A minibinder and its variants against a class II aldolase/adducin domain protein

The starting design is a 91-residue minibinder that rests helix 3, helix 4 and the loop between them against its target, a class II aldolase/adducin N-terminal domain-containing protein from Gemmatimonadota. All structures and binding outcomes here are computed, not measured.

Target sequence: MAAPGAFAARREIVTVCRRLYERGLIAGPDGNVSVRIAPDRILVTPAGKSKVDVQGADLVELTLDGRPVRGSTRASSEVQMHLRIYQRRADVNAVVHAHPPTATGFSVAGESFAACILPEVIYQVGWVPLVPYATPGTEALADAFEPYLDDHDAFLMANHGATTVGTSLTIAHQRMESLEHSARIVLTARLLGRVNTLTPAQVEALVQARRRAKPGETYPGCPIP

Starting binder: GLDEIERRIRNTRIDEPATVRAFLQALRDAKPEDASEAALEQMIRLAIRVIRKFEFYVDPRELSDEDAALEEAFNLLDYIYGTLDAVRAAQ

On helix 3, binder R52 pairs with target D58, and binder E55 hydrogen bonds to the target backbone at G56 and A57. Helix 4 runs from target F7 to target R70, with binder F74 lying against target F7, R10, G56 and A57. Each mutant is built on and compared with the baseline, the best design so far.

Q: The claim is that D67L+E71F would impair predicted recognition of the target. True?

A: True, predicted recognition is impaired. In the baseline, both helix 4 acids touch target F7, and binder D67 forms a salt bridge with target R11. The mutant cannot be placed reliably on the target, so its contacts offer no explanation.

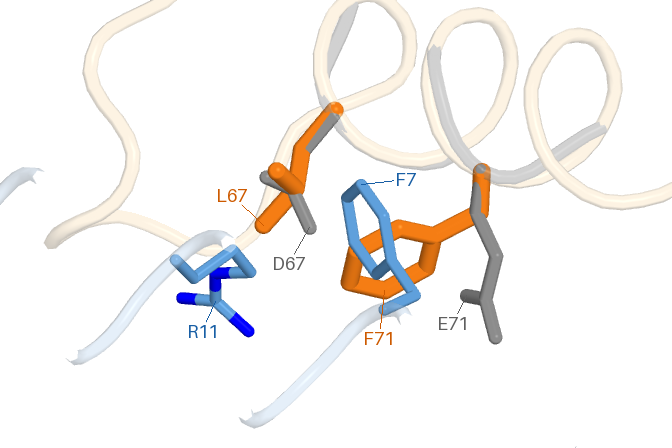
D67L+E71F overlaid on the earlier pose near target F7 and R11, with old side chains gray, new ones orange and target residues blue. These views use one predicted model apiece and draw its polar contacts as dashes; the text goes by what most predictions agree on, which may be fewer bonds.

Q: Does I48Y+D67M compromise modelled recognition?

A: No, modelled recognition improves greatly, and this becomes the baseline. Binder I48 only grazes the target, whereas Y48 lies against target A57, G71 and S72 and hydrogen bonds to the G71 backbone. Binder M67 gives up the salt bridge but stays against target F7 and R11, and binder R52 gains a hydrogen bond to the backbone of target A57. Either replacement, or both, could account for the gain.

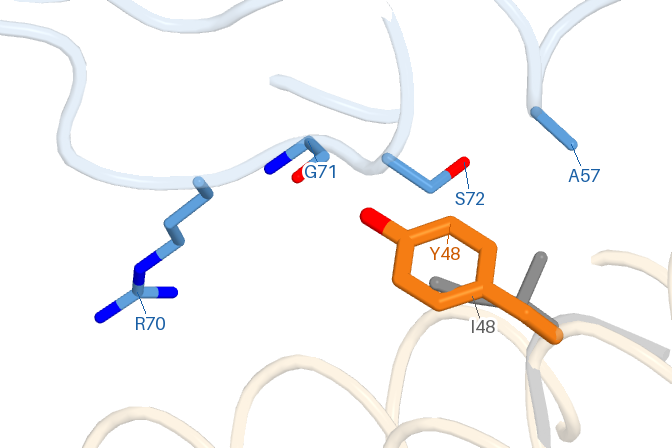
I48Y beside target A57, G71 and S72.

Q: I'm deciding whether to order E71Q+D85F. Is it expected to bind better or worse than the baseline?

A: Worse; expected binding drops. Binder Q71 still touches target F7, but position 85 trades a salt bridge with target R70 for packing against target V69. Binder R61 also loses its pairing with target E22. The lost charge pairs may outweigh the new nonpolar contact.

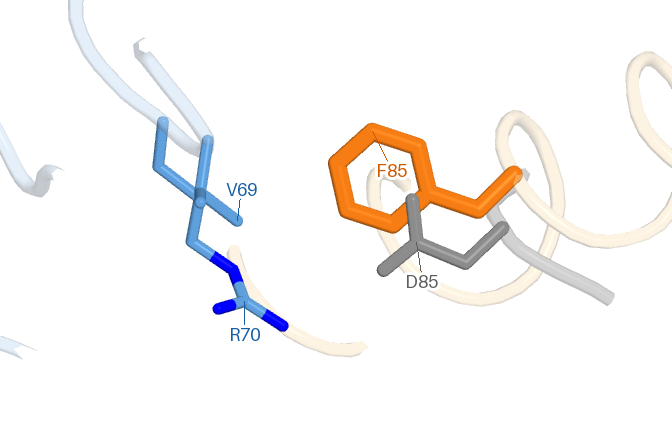
D85F beside target V69 and R70.

Q: R61E would impair computed recognition. True?

A: Not true; computed recognition improves, and E61 is kept. In the binder's loop, R61 pairs with target E22 but sits close to the positive target R19. Glutamate forms a salt bridge with that arginine and rests against target T15, probably turning a repulsion into an attraction.

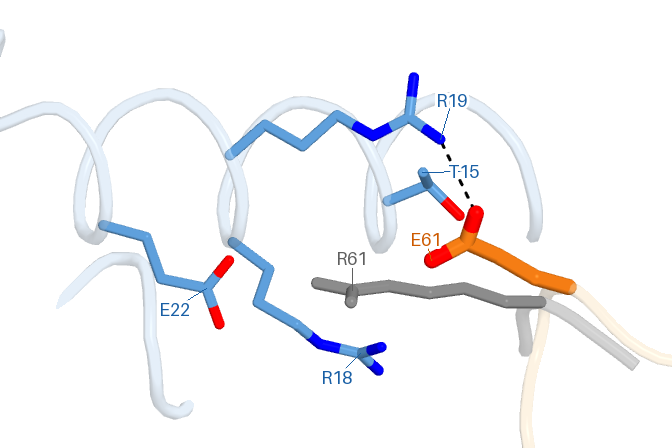
R61E with target T15, R19 and E22.

Q: Does Y81N compromise predicted recognition?

A: Yes, it is predicted to suffer. Binder Y81, on helix 4, lies along target R70 and hydrogen bonds to the backbone of target G71. Asparagine keeps the packing but seems too short for the bond. Binder Y48 also loses its packing against target S72, and binder D78 its salt bridge with target R70.

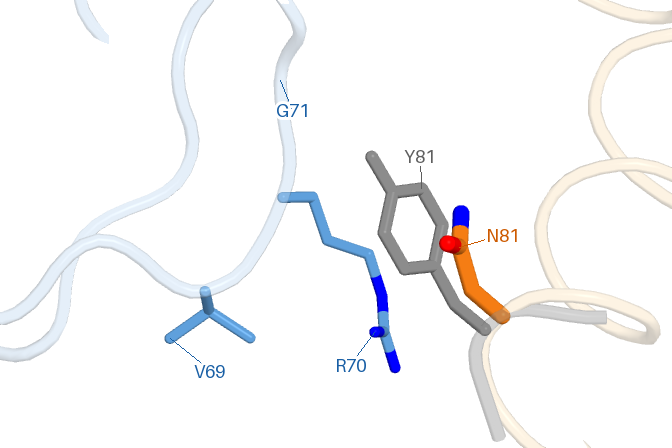
Y81N near target R70 and G71.

Q: If I order P60Q+E61Q, should I expect better or worse binding than the baseline?

A: Worse; predicted binding falls. Binder P60 sits against target V14 and R18, with a backbone hydrogen bond to target R11, whereas glutamine bonds to target Q55 instead. Binder Q61 lacks the charge to pair with target R19 and hardly reaches the surface. The loop appears to lose its hold on this target helix.

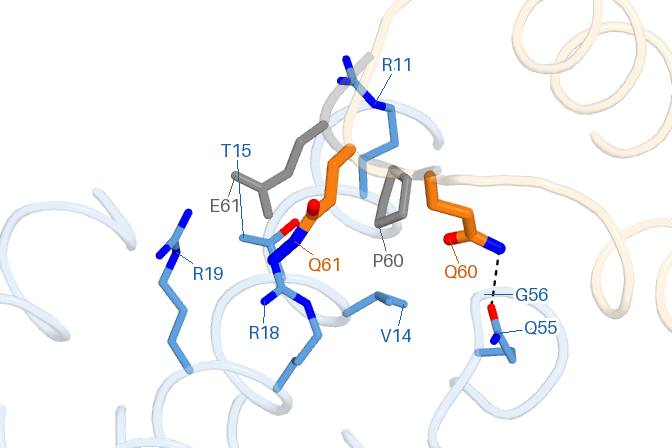
P60Q+E61Q among target V14, R18, R19 and Q55.

Q: Suppose someone says R52W would impair modelled recognition. True?

A: True, modelled recognition is impaired. Although near the positive target K49, binder R52 makes a salt bridge with target D58 and hydrogen bonds to target S72 and the A57 backbone. Tryptophan merely brushes target Q55, suggesting that this polar site needs arginine's charge and flexible reach more than bulk.

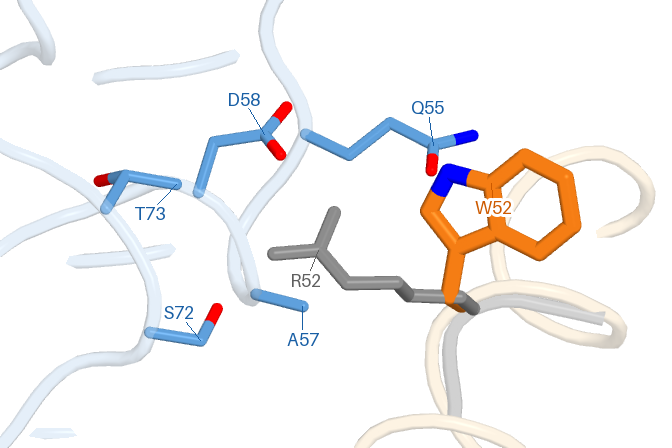
R52W with target Q55, A57, D58 and S72.

Q: Does Y48W compromise computed recognition?

A: Yes, computed recognition falls sharply. Tryptophan keeps contact with target A57 but loses target G71 and S72, including the backbone hydrogen bond. Binder P60 loses its bond to target R11, and binder F74 its contact with target G56. Tyrosine's shape and hydroxyl probably suit this target loop in a way the larger ring cannot.

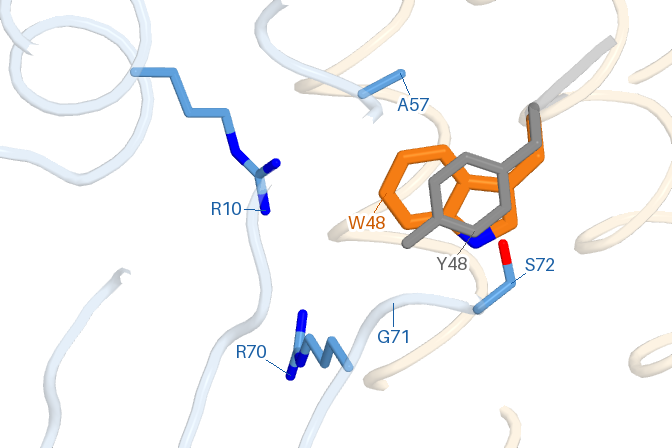
Y48W beside target A57, G71 and S72.

Q: I'm considering P60D+E61D. Is its predicted binding better or worse than the baseline's?

A: Neither; the prediction is about the same, and the baseline stays. The shorter binder D61 loses target T15 and R19, while binder D60 exchanges proline's contacts for a salt bridge with target R18. Target R11 also gains a salt bridge from binder E55 and packing from binder L70. These gains plausibly offset the losses.

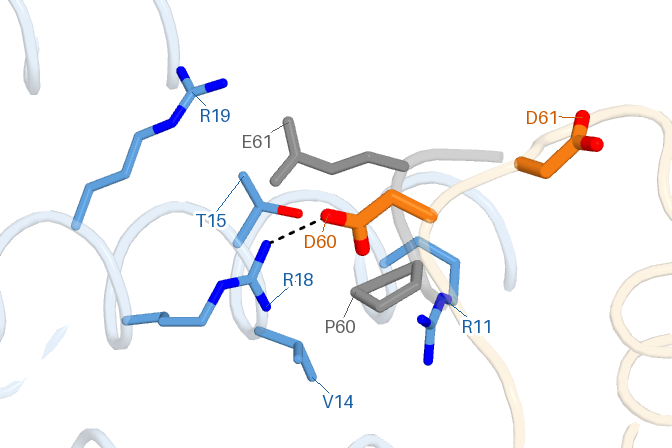
P60D+E61D near target R11, T15, R18 and R19.

Q: F74L+Y81D would impair predicted recognition. True?

A: True, and the predicted loss is large. Helix 4 gives up the ring that covers target F7, R10, G56 and A57 along with the ring that meets target R70 and G71. No dependable bound arrangement emerges, so the new contacts are unknown, and the loss cannot be divided between the replacements.

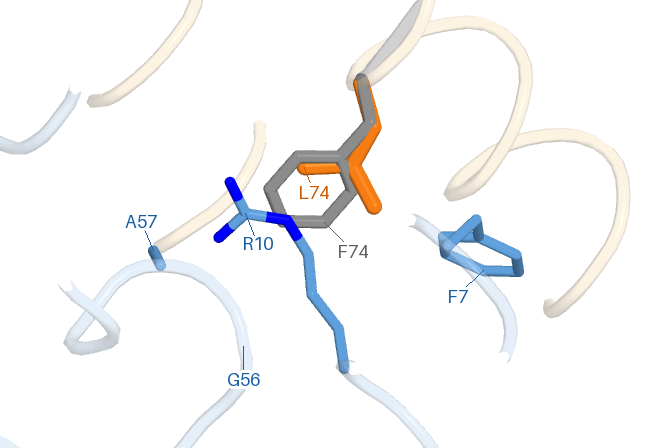
F74L overlaid on the earlier pose, with target F7, R10, G56 and A57.

Q: Does G82D compromise modelled recognition?

A: No, it improves in the model, and D82 joins the baseline. Glycine scarcely reaches target R70, whereas aspartate forms a salt bridge with it. Binder D78 and D85 already pair with that arginine, so the new acid likely strengthens a negative patch on helix 4.

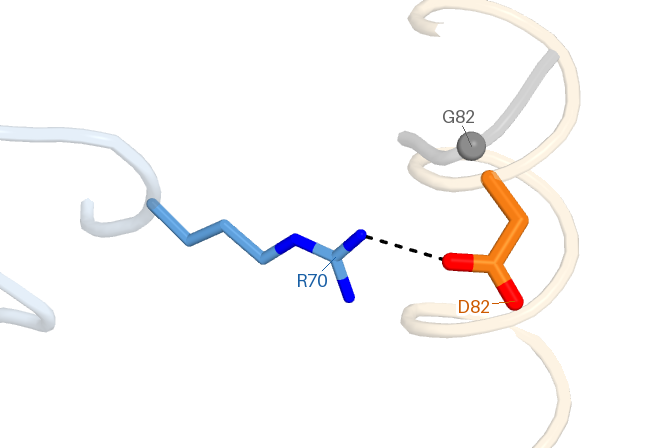
G82D beside target R70.

Q: Before I order P60W+D78Q, is it expected to bind better or worse than the baseline?

A: Worse; expected binding drops. Binder W60 spreads across target F7, R10, R11, V14 and G56 and hydrogen bonds to target Q55, while binder Q78 loses the salt bridge with target R70. That loss may dominate, or the tryptophan may strain the loop. Broader contact alone does not guarantee a gain.

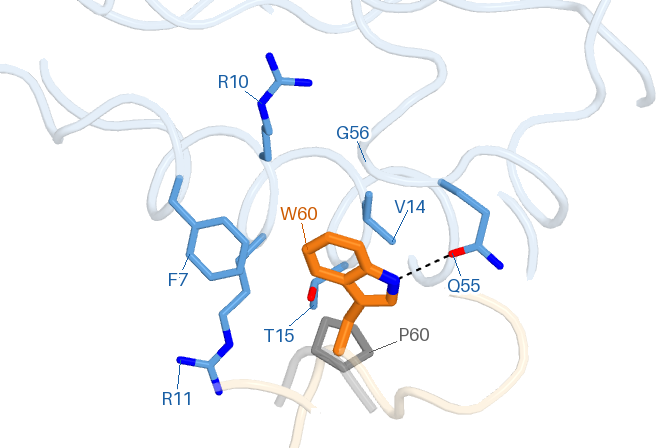
P60W among target F7, R10, R11, V14 and Q55.

Q: The claim is that F56P would impair computed recognition. True?

A: Not true; computed recognition improves, and P56 is carried forward. Binder F56, on helix 3, has no lasting contact with the target, and proline only skims target Q55. Contacts do not explain this result, though proline might favor a useful backbone shape ahead of the loop.

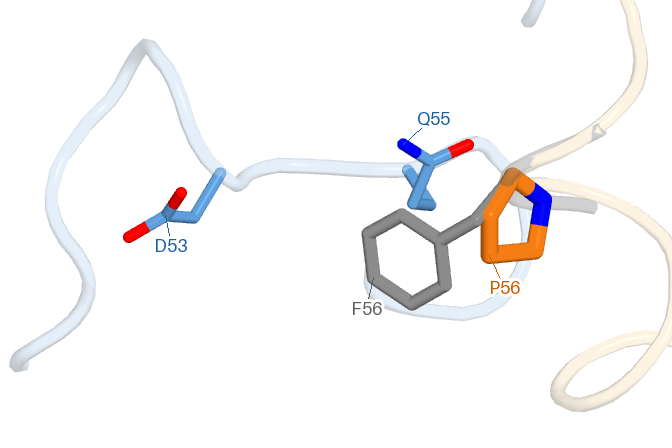
F56P near target D53 and Q55.

Q: Does Y81E+D85S compromise predicted recognition?

A: Yes, predicted recognition weakens. Binder E81 still touches target R70 but loses the hydrogen bond to target G71, and binder S85 gives up its salt bridge. Binder D78 gains packing against target R70, apparently too little to compensate. Here, an acid placed beside an arginine does not yield a new salt bridge.

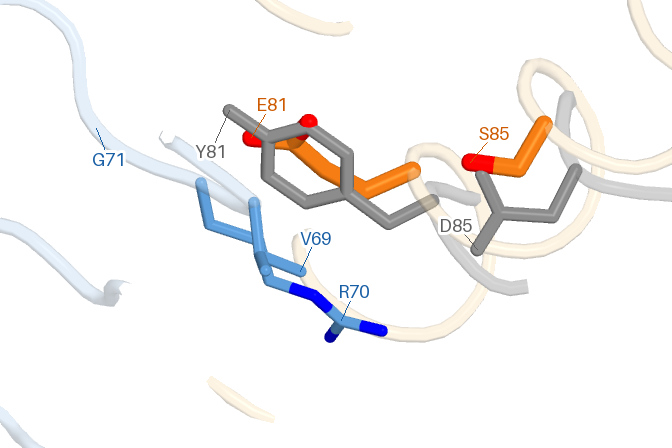
Y81E+D85S with target V69, R70 and G71.

Q: I'm weighing an order for E61W+F74Y. Is modelled binding better or worse than the baseline's?

A: Worse; modelled binding declines. Binder W61 leans on target T15 and R18 without the salt bridge to target R19. Binder Y74 keeps phenylalanine's packing and adds a hydrogen bond to the backbone of target A57. The lost charge pair is a plausible cause, but neither replacement is tested alone.

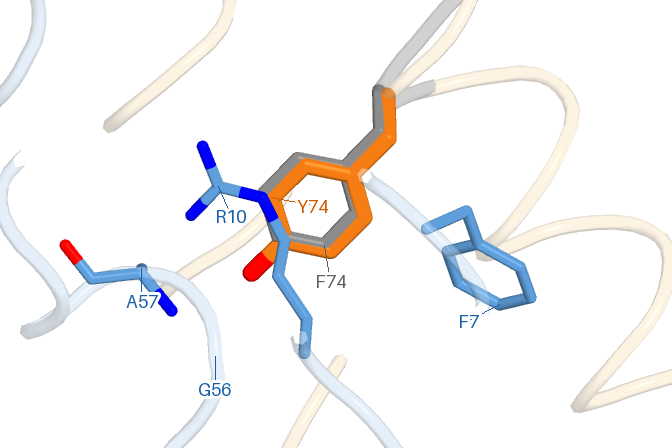
F74Y beside target F7, R10, G56 and A57.

The best design of the series carries I48Y+F56P+R61E+D67M+G82D. It is predicted to bind far better than the start, with a confidently modelled interface.

Final binder: GLDEIERRIRNTRIDEPATVRAFLQALRDAKPEDASEAALEQMIRLAYRVIRKFEPYVDPEELSDEMAALEEAFNLLDYIYDTLDAVRAAQ

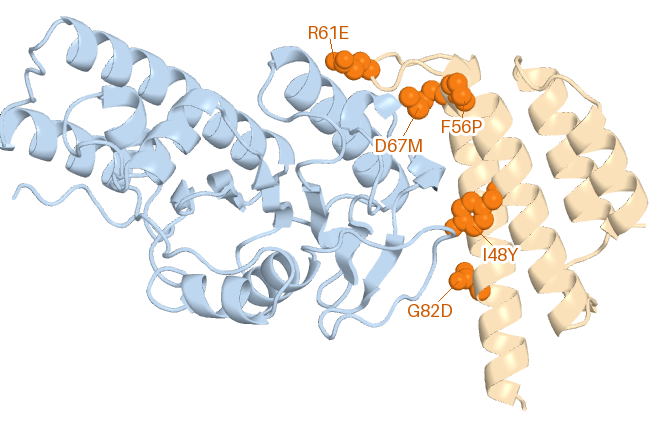
The whole final complex, with the target pale blue, the binder pale orange and side chains that differ from the start as orange spheres.

The predictions favor a binder that combines aromatic packing, hydrogen bonds to the target backbone and matched charges. That means tyrosines at binder 48 and 81 reaching target G71, phenylalanine at 74 against target F7 and its neighbors, arginine at 52 facing target D58, and glutamate at 55, never varied here, at target G56 and A57. Acids suit the target's arginines, with binder E61 facing R19 and binder D78, D82 and D85 surrounding R70. Proline is favored at binder 56 for unclear reasons, while binder P60 and M67 supply packing whose separate value is untested.

The predictions disfavor tryptophan at binder 48 or 52, asparagine at 81, and arginine at 61 beside target R19. They also go against every paired replacement that removes an acid facing target R19 or R70 in favor of a neutral side chain, even when it adds packing.